Side-chain edits in a minibinder against a DUF2846 domain-containing protein

Target, a DUF2846 domain-containing protein from Flavobacteriaceae: MQKKYYNIITLILLSLFINSCGVKKIISEKNYTYIPKHNINIENLGNGKILFFNGEYYCPLIECGIKTKMNVHFNNISFGQINYGEYFIVEMDYGEYDVQLKHRDVFNMKSKHKIIINANTKVIKLKPTAFSNSIKIVNELPKEFKFFNQVTSETIN

Starting binder, 65 residues: GELPSDKLFRKYLRNVEEYAPDPGQYERIANSVLRKAGYFTPEQARQLIEALERGKAAIERAAQQ

Predicted structure:
């Protein structure tokens, strides 16, 4: 048996194990609004159209974590999974929401928050922290937004 | 502010102890501890380092058989 072939089998097994122990992939129950990236600005956001992003800016280093994924729920409605350095845009009704955030470390780091959406809500920052998660209305695009990528996962339907 | 509560730290330590002896998990667990080094008290860090050392020793013993 080739050494290369054995190493490939080992990587596959590690993948399966990591997936079974990691944050479960979830699909957004909300349709993401598409805006070409060069047209995304604060003036095109708000009035129920809200951009969510994960992190400060893209960090490829191992000490920033291996693309920390976060599962996002608002009022138990899935907004999907968002990787570090990604964004999505969702249209939301105004009001108060119960937010649940989860990312995987040695175990699932879960947190609950309350957030109020109104006409002036434009940009929300999500960030996995050392032992929890944070969510904040910032109403400005992140530094180096050009390096952020739009989440492309959709409902399978 | 970012320091874990005692209950949260105990849960974290239990998971480190559980997974550090697993050769497929050791690097992931050790990297998590390293990334969080600045959030632990000296006593907490000592407990985590000892758990990693016990896990590594268990991996090495199993590899000798």
């Amino acid at each position: 048996m080739q050494k290369k072939y054995y190493n490939i089998i080992t990587l596959i097994l590690l993948s399966l194990f990591i997936n079974s122990c990691g944050v479960k992939k979830i699909i957004s129950e909300k349709n993401y609004t598409y805006i070409p990236k060069h047209n995304i600005n604060i003036e095109n956001l708000g009035n129920g159209k809200i951009l969510f992003f994960n992190g400060e800016y893209y960090c490829p280093l191992i000490e920033c974590g291996i693309k920390t994924k976060m599962n996002v729920h608002f009022n138990n409605i899935s907004f999907g999974q968002i990787n570090y350095g990604e964004y999505f845009i969702v249209e939301m009704d105004y009001g108060e929401y119960d937010v649940q955030l989860k990312h995987r470390d040695v175990f699932n780091m879960k947190s609950k928050h309350k957030i109020i959406i109104n006409a002036n809500t434009k940009v929300i920052k999500l960030k996995p922290t050392a032992f929890s998660n944070s969510i904040k209305i910032v109403n400005e695009l992140p530094k180096e937004f050009k390096f952020f990528n739009q989440v492309t996962s959709e409902t399978i339907n | 502010g970012e320091l874990p509560s005692d209950k949260l730290f105990r849960k974290y330590l239990r998971n480190v102890e559980e997974y550090a002896p697993d050769p497929g998990q050791y690097e992931r667990i050790a990297n998590s501890v390293l990334r969080k080094a600045g959030y632990f008290t000296p006593e907490q860090a000592r407990q985590l380092i000892e758990a990693l050392e016990r896990g590594k020793a268990a991996i090495e013993r199993a590899a000798q058989q």

The site centres on two target loop segments, D105–V106–F107 and A130–F131, which the binder meets with two helices and nearby loops. Residues numbered above 100 belong to the target, and the rest to the binder unless stated otherwise. All structures and effects on binding are computed estimates, and none has been measured. Each variant is built on and compared with the parent, the best design up to that point.

Binding after P4→M/Y39→I is predicted to be much worse than that of the parent. Loop residue P4 rests against F131, and Y39 in helix 2 covers A130 and F131. The variant cannot be placed reliably on the target, and either edit could be responsible.

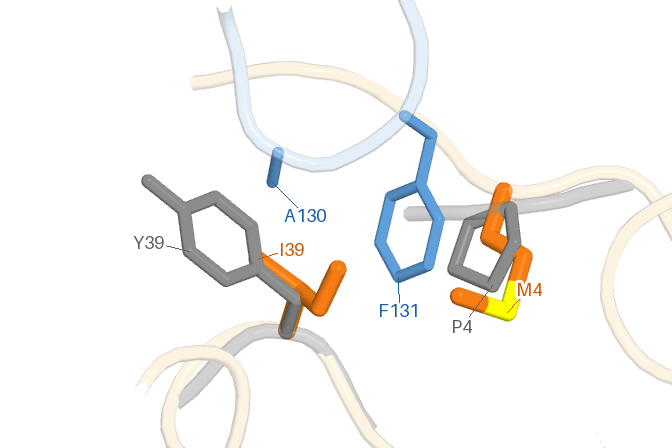
P4→M/Y39→I overlaid on the parent's pose near target A130 and F131, with old side chains gray, new ones orange and target residues blue. In every panel, a dashed line is a polar contact in that particular model; the discussion ignores those that don't recur across predictions.

In terms of predicted binding, E2→R/S32→A is a step backward, and its pose is uncertain. Loop residue E2 has no steady target contact, while S32 in helix 2 hydrogen-bonds to D105. Alanine cannot make that bond, but the charge reversal at position 2 may also contribute.

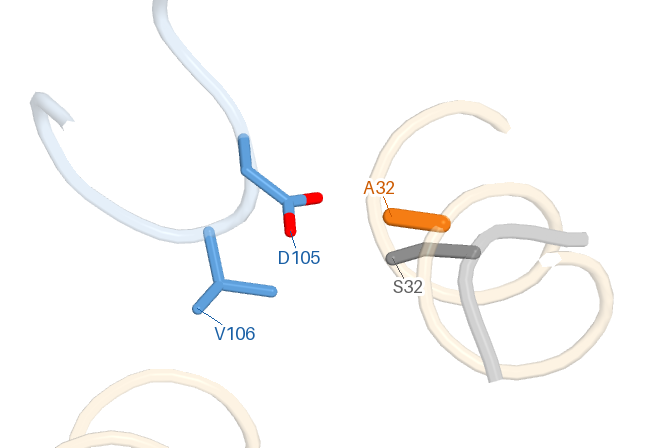
S32→A with target D105 and V106.

In the V16→A variant, modelled recognition of the target is far poorer, with no dependable pose. V16 in helix 1 only grazes V106, so its contacts hardly explain the loss. It may help hold the binder's helices together.

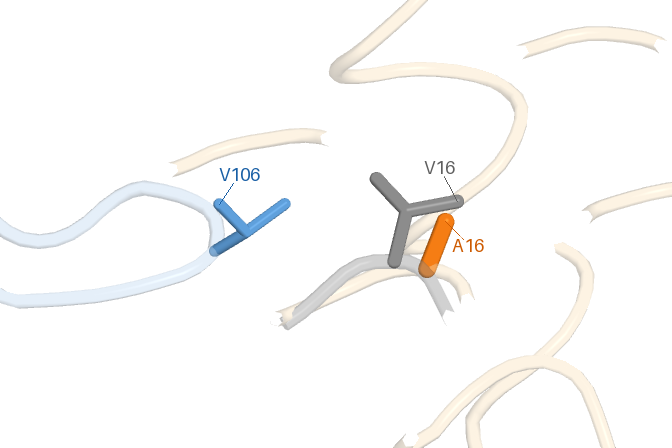
V16→A overlaid on the parent's pose beside target V106.

Predicted binding after Y12→A is much weaker, and the pose is unresolved. From helix 1, the Y12 ring reaches V106, F107 and F131, linking both target segments. A methyl group probably leaves a gap in the middle of this hydrophobic surface.

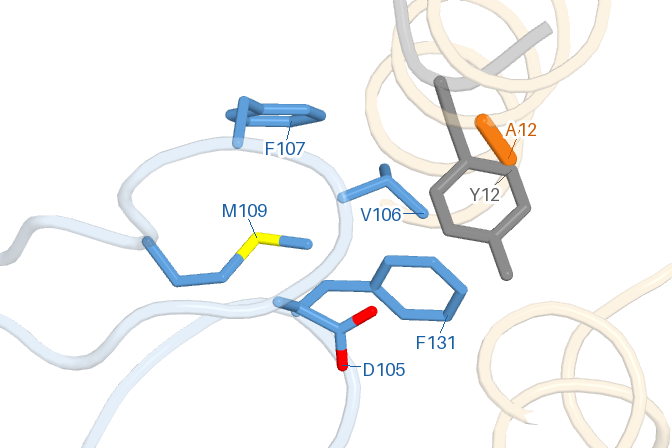
Y12→A overlaid on the parent's pose among target D105, V106, F107, M109 and F131.

For computed binding, L8→N is neither a gain nor a loss. Asparagine keeps this helix 1 position against F131, although the pose shifts, separating I29 from V106 and R35 from target E63. The position apparently tolerates a polar side chain of similar size, but the parent is retained.

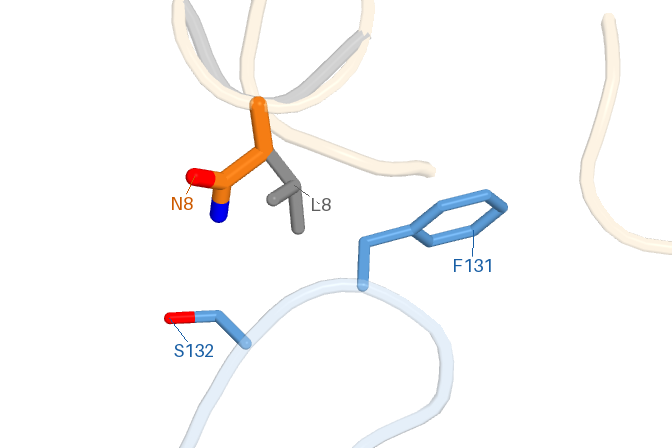
L8→N near target F131 and S132, with the old binder overlaid on the new pose.

In the K36→N variant, predicted recognition is far poorer, and no clear pose emerges. K36 in helix 2 forms a salt bridge with D105, hydrogen-bonds to the A130 backbone and lies against A130 and F131. Short, neutral asparagine presumably cannot cover all these roles.

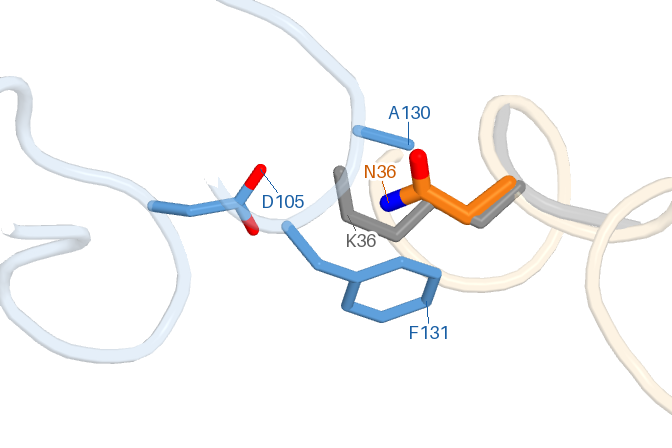
K36→N overlaid on the parent's pose with target D105, A130 and F131.

Binding after K36→Y is also expected to be much worse, again without a reliable pose. Tyrosine offers length and a nonpolar surface but no positive charge for D105, which suggests that bulk cannot replace lysine's flexible chain and amine.

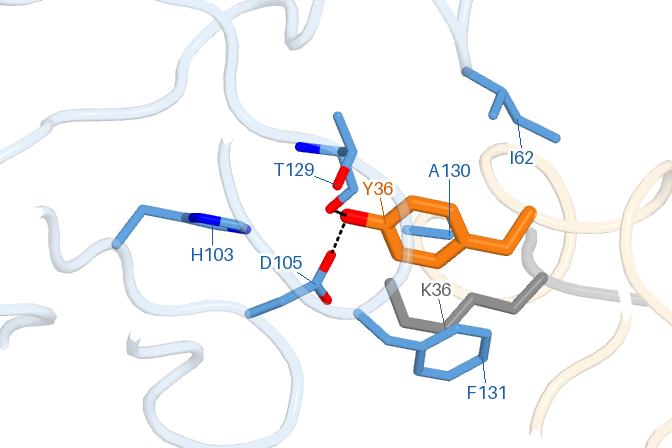
K36→Y with target I62, H103, D105, T129, A130 and F131.

In modelled binding, K11→F is a large step backward, leaving the placement uncertain. K11 in helix 1 lies against F107. An aromatic neighbour might seem suitable there, and the contacts do not explain the loss, though the ring may be too rigid or the charge may matter.

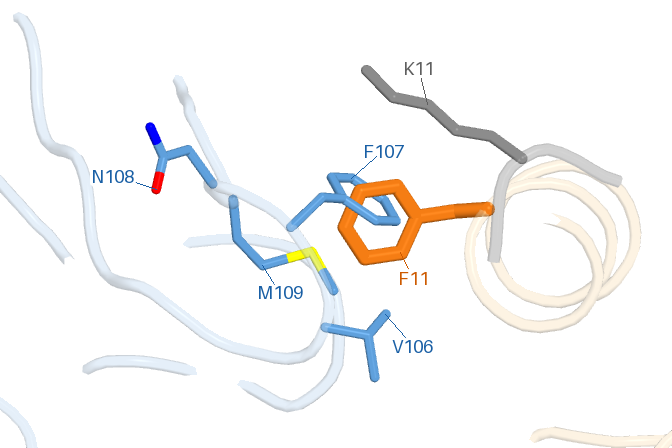
K11→F overlaid on the parent's pose near target V106, F107, N108 and M109.

In the Q25→M/S32→D variant, predicted recognition improves. Both positions lie in helix 2. Q25 has no steady contact, whereas M25 brushes V106. D32 trades serine's hydrogen bond to D105 for contact with V106, despite sitting near the like charge of D105. The pose shifts, adding S132 to the contacts of L8 and parting I29 from V106. The new seating may explain the gain, but neither edit can be credited alone. This variant becomes the parent.

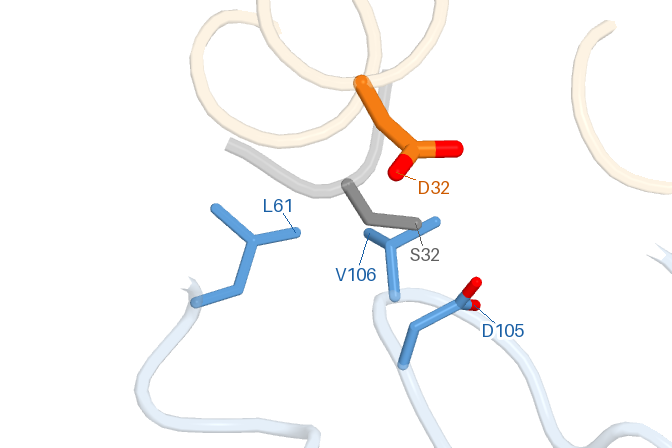
S32→D with target L61, D105 and V106.

Predicted binding after R28→A is better than that of the parent, and the edit is carried forward. In this pose, arginine and alanine at this helix 2 position both touch V106 only lightly, so the contacts give no explanation. Removing a long, charged side chain that contributes little may help.

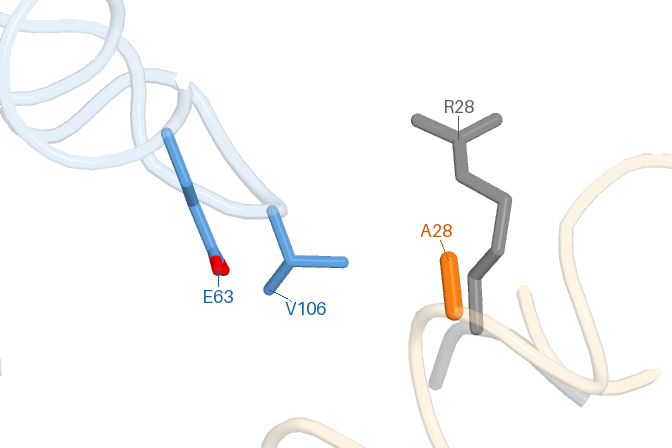
R28→A with target E63 and V106.

In terms of computed binding, P4→V is an improvement and joins the parent. Both residues contact F131 from the N-terminal loop. Valine may fit the ring more closely or free the backbone from proline's constraint. Position 4 can therefore change, although this does not establish the effect of methionine there.

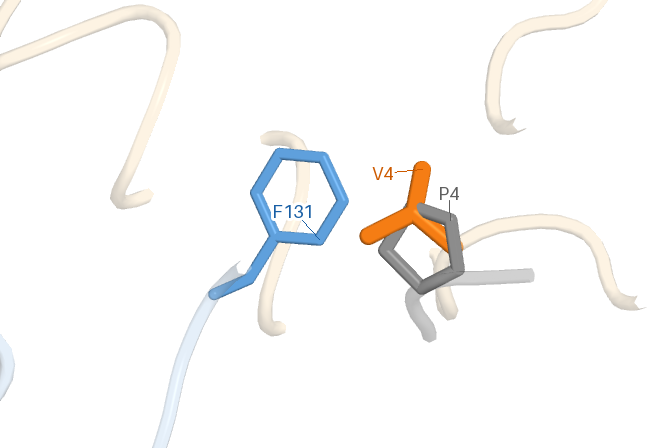
P4→V beside target F131.

In the K36→A variant, recognition is predicted to be far poorer, with no trustworthy pose. The current parent still uses K36 to engage D105, A130 and F131. Alanine removes the amine and most of the chain without adding bulk, so the missing interactions are the likely cause.

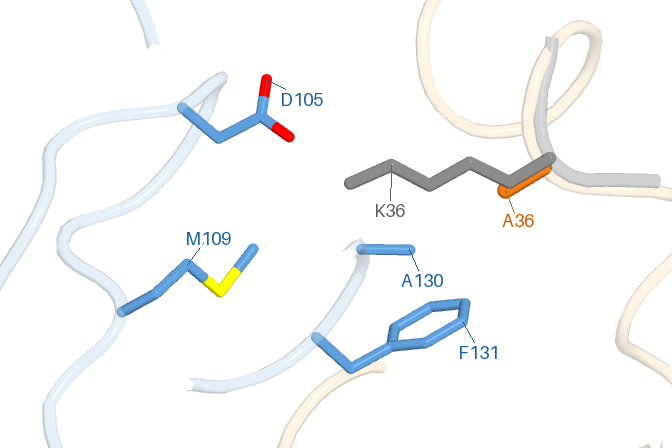
K36→A overlaid on the parent's pose with target D105, M109, A130 and F131.

Modelled binding after A28→Q is on par with that of the parent. Glutamine, like alanine, just reaches V106, and a salt bridge appears between R35 and target E63 without evident benefit. Either neutral residue seems acceptable, and A28 stays.

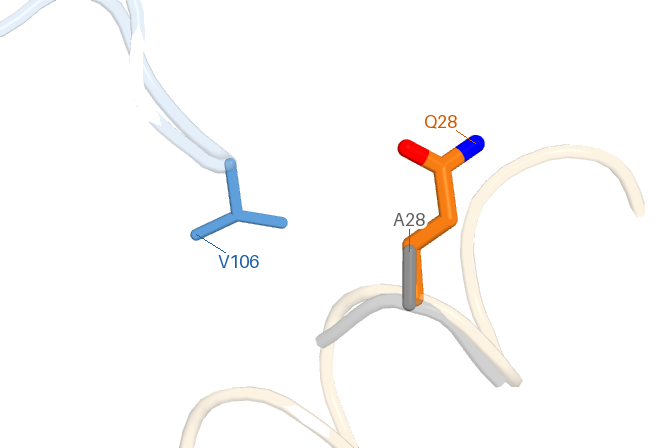
A28→Q beside target V106.

For predicted binding, K11→E/Y12→V is a large setback, and the pose is undetermined. In the current parent, K11 hydrogen-bonds to the K110 backbone, while Y12 contacts F107, M109 and F131. Glutamate cannot donate that bond, and valine lacks the ring's reach. The result agrees with the earlier losses at both positions but does not separate them.

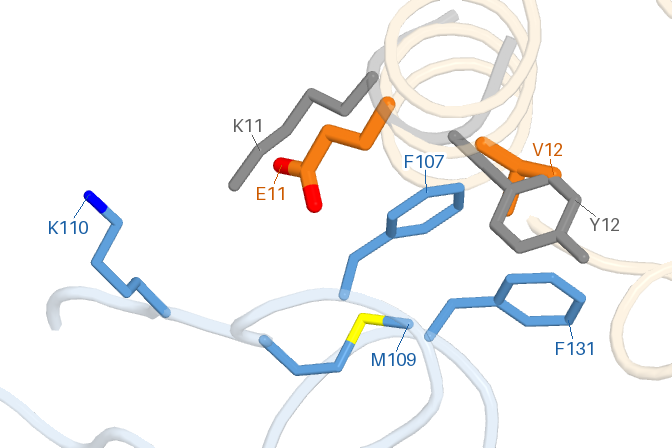
K11→E/Y12→V overlaid on the parent's pose with target F107, M109, K110 and F131.

In the Y39→E variant, computed recognition is far poorer. Glutamate still touches F131 but loses tyrosine's contact with A130. A charged group is probably a poor substitute for a broad ring over this nonpolar patch, and the loss of the ring may also have hurt the earlier Y39→I variant.

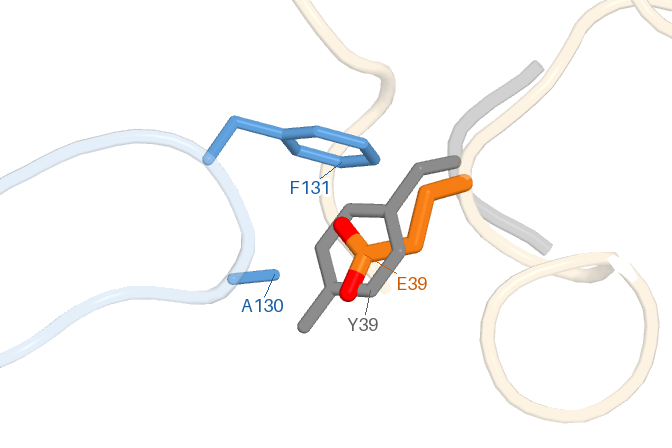
Y39→E with target A130 and F131.

Binding after M25→I/K36→V is predicted to be much worse, with no settled pose. M25 now lies against F107, and the shorter, branched isoleucine may not reach it. Valine cannot supply the salt bridge or hydrogen bond of K36. The other edits at position 36 suggest that this could suffice, leaving the effect of M25→I unknown.

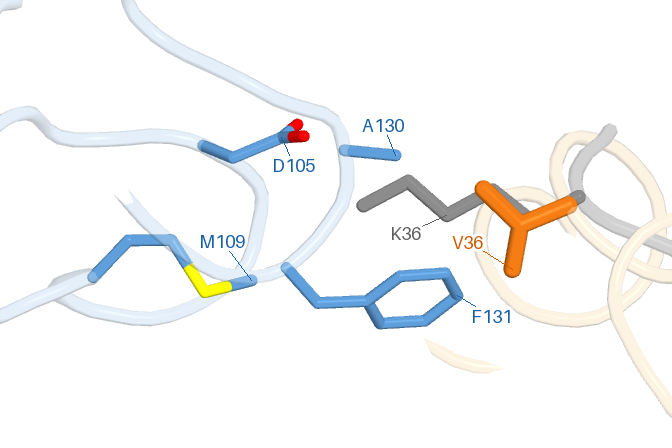
K36→V overlaid on the parent's pose with target D105, M109, A130 and F131.

In expected binding, F40→Y is neither a gain nor a loss. Both rings contact F131 from the loop after helix 2, so the added hydroxyl appears to be tolerated. R35 gains a salt bridge with D105 while M25 loses contact with F107, and the parent is retained.

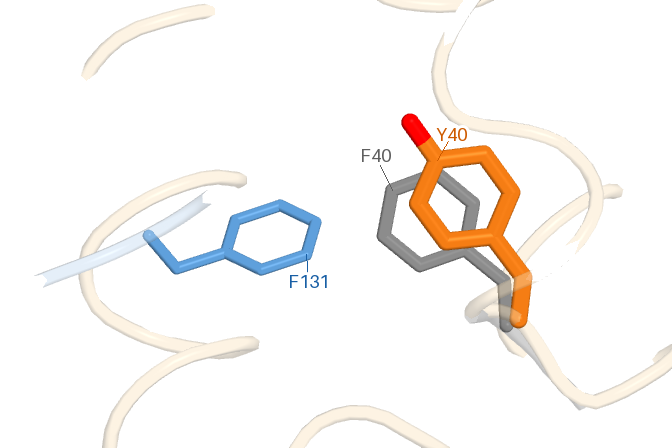
F40→Y beside target F131.

The best design overall carries P4→V/Q25→M/R28→A/S32→D. It is predicted to bind far better than the starting binder, and its interface is modelled with confidence.

Final binder: GELVSDKLFRKYLRNVEEYAPDPGMYEAIANDVLRKAGYFTPEQARQLIEALERGKAAIERAAQQ

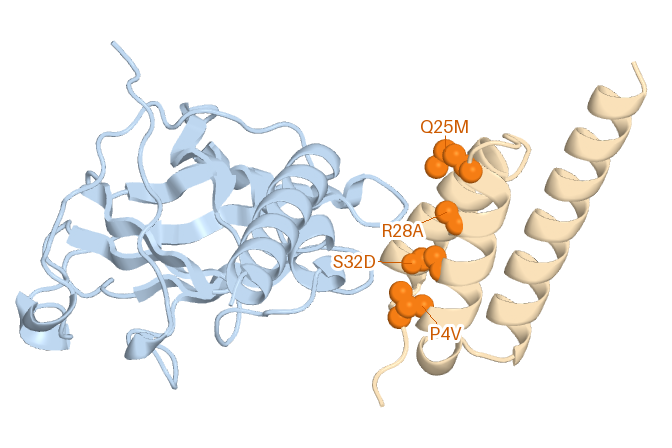
The final complex, with the target pale blue, the binder pale orange and side chains that differ from the start shown as orange spheres.

The predictions favor a binder that encloses the target's two phenylalanines. V4, L8, Y39 and F40 surround F131, while N15, V16, Y19, M25 and I29 surround F107, and Y12 spans both. Large aromatic side chains are favored at positions 12 and 39, and valine at 4 and 16. Lysine is preferred at position 36, where it joins D105 to the A130–F131 segment, and at position 11, where it reaches the K110 backbone. M25 and D32 are favored as a pair, even with D32 close to D105.

Position 28 does better with neutral alanine or glutamine than with arginine, position 8 accepts asparagine, and position 40 accepts either phenylalanine or tyrosine. The extra R35 salt bridges come with no predicted gain. The edits to avoid are those that replace K36 or K11, shrink Y12 or V16, or put an acidic side chain in place of Y39.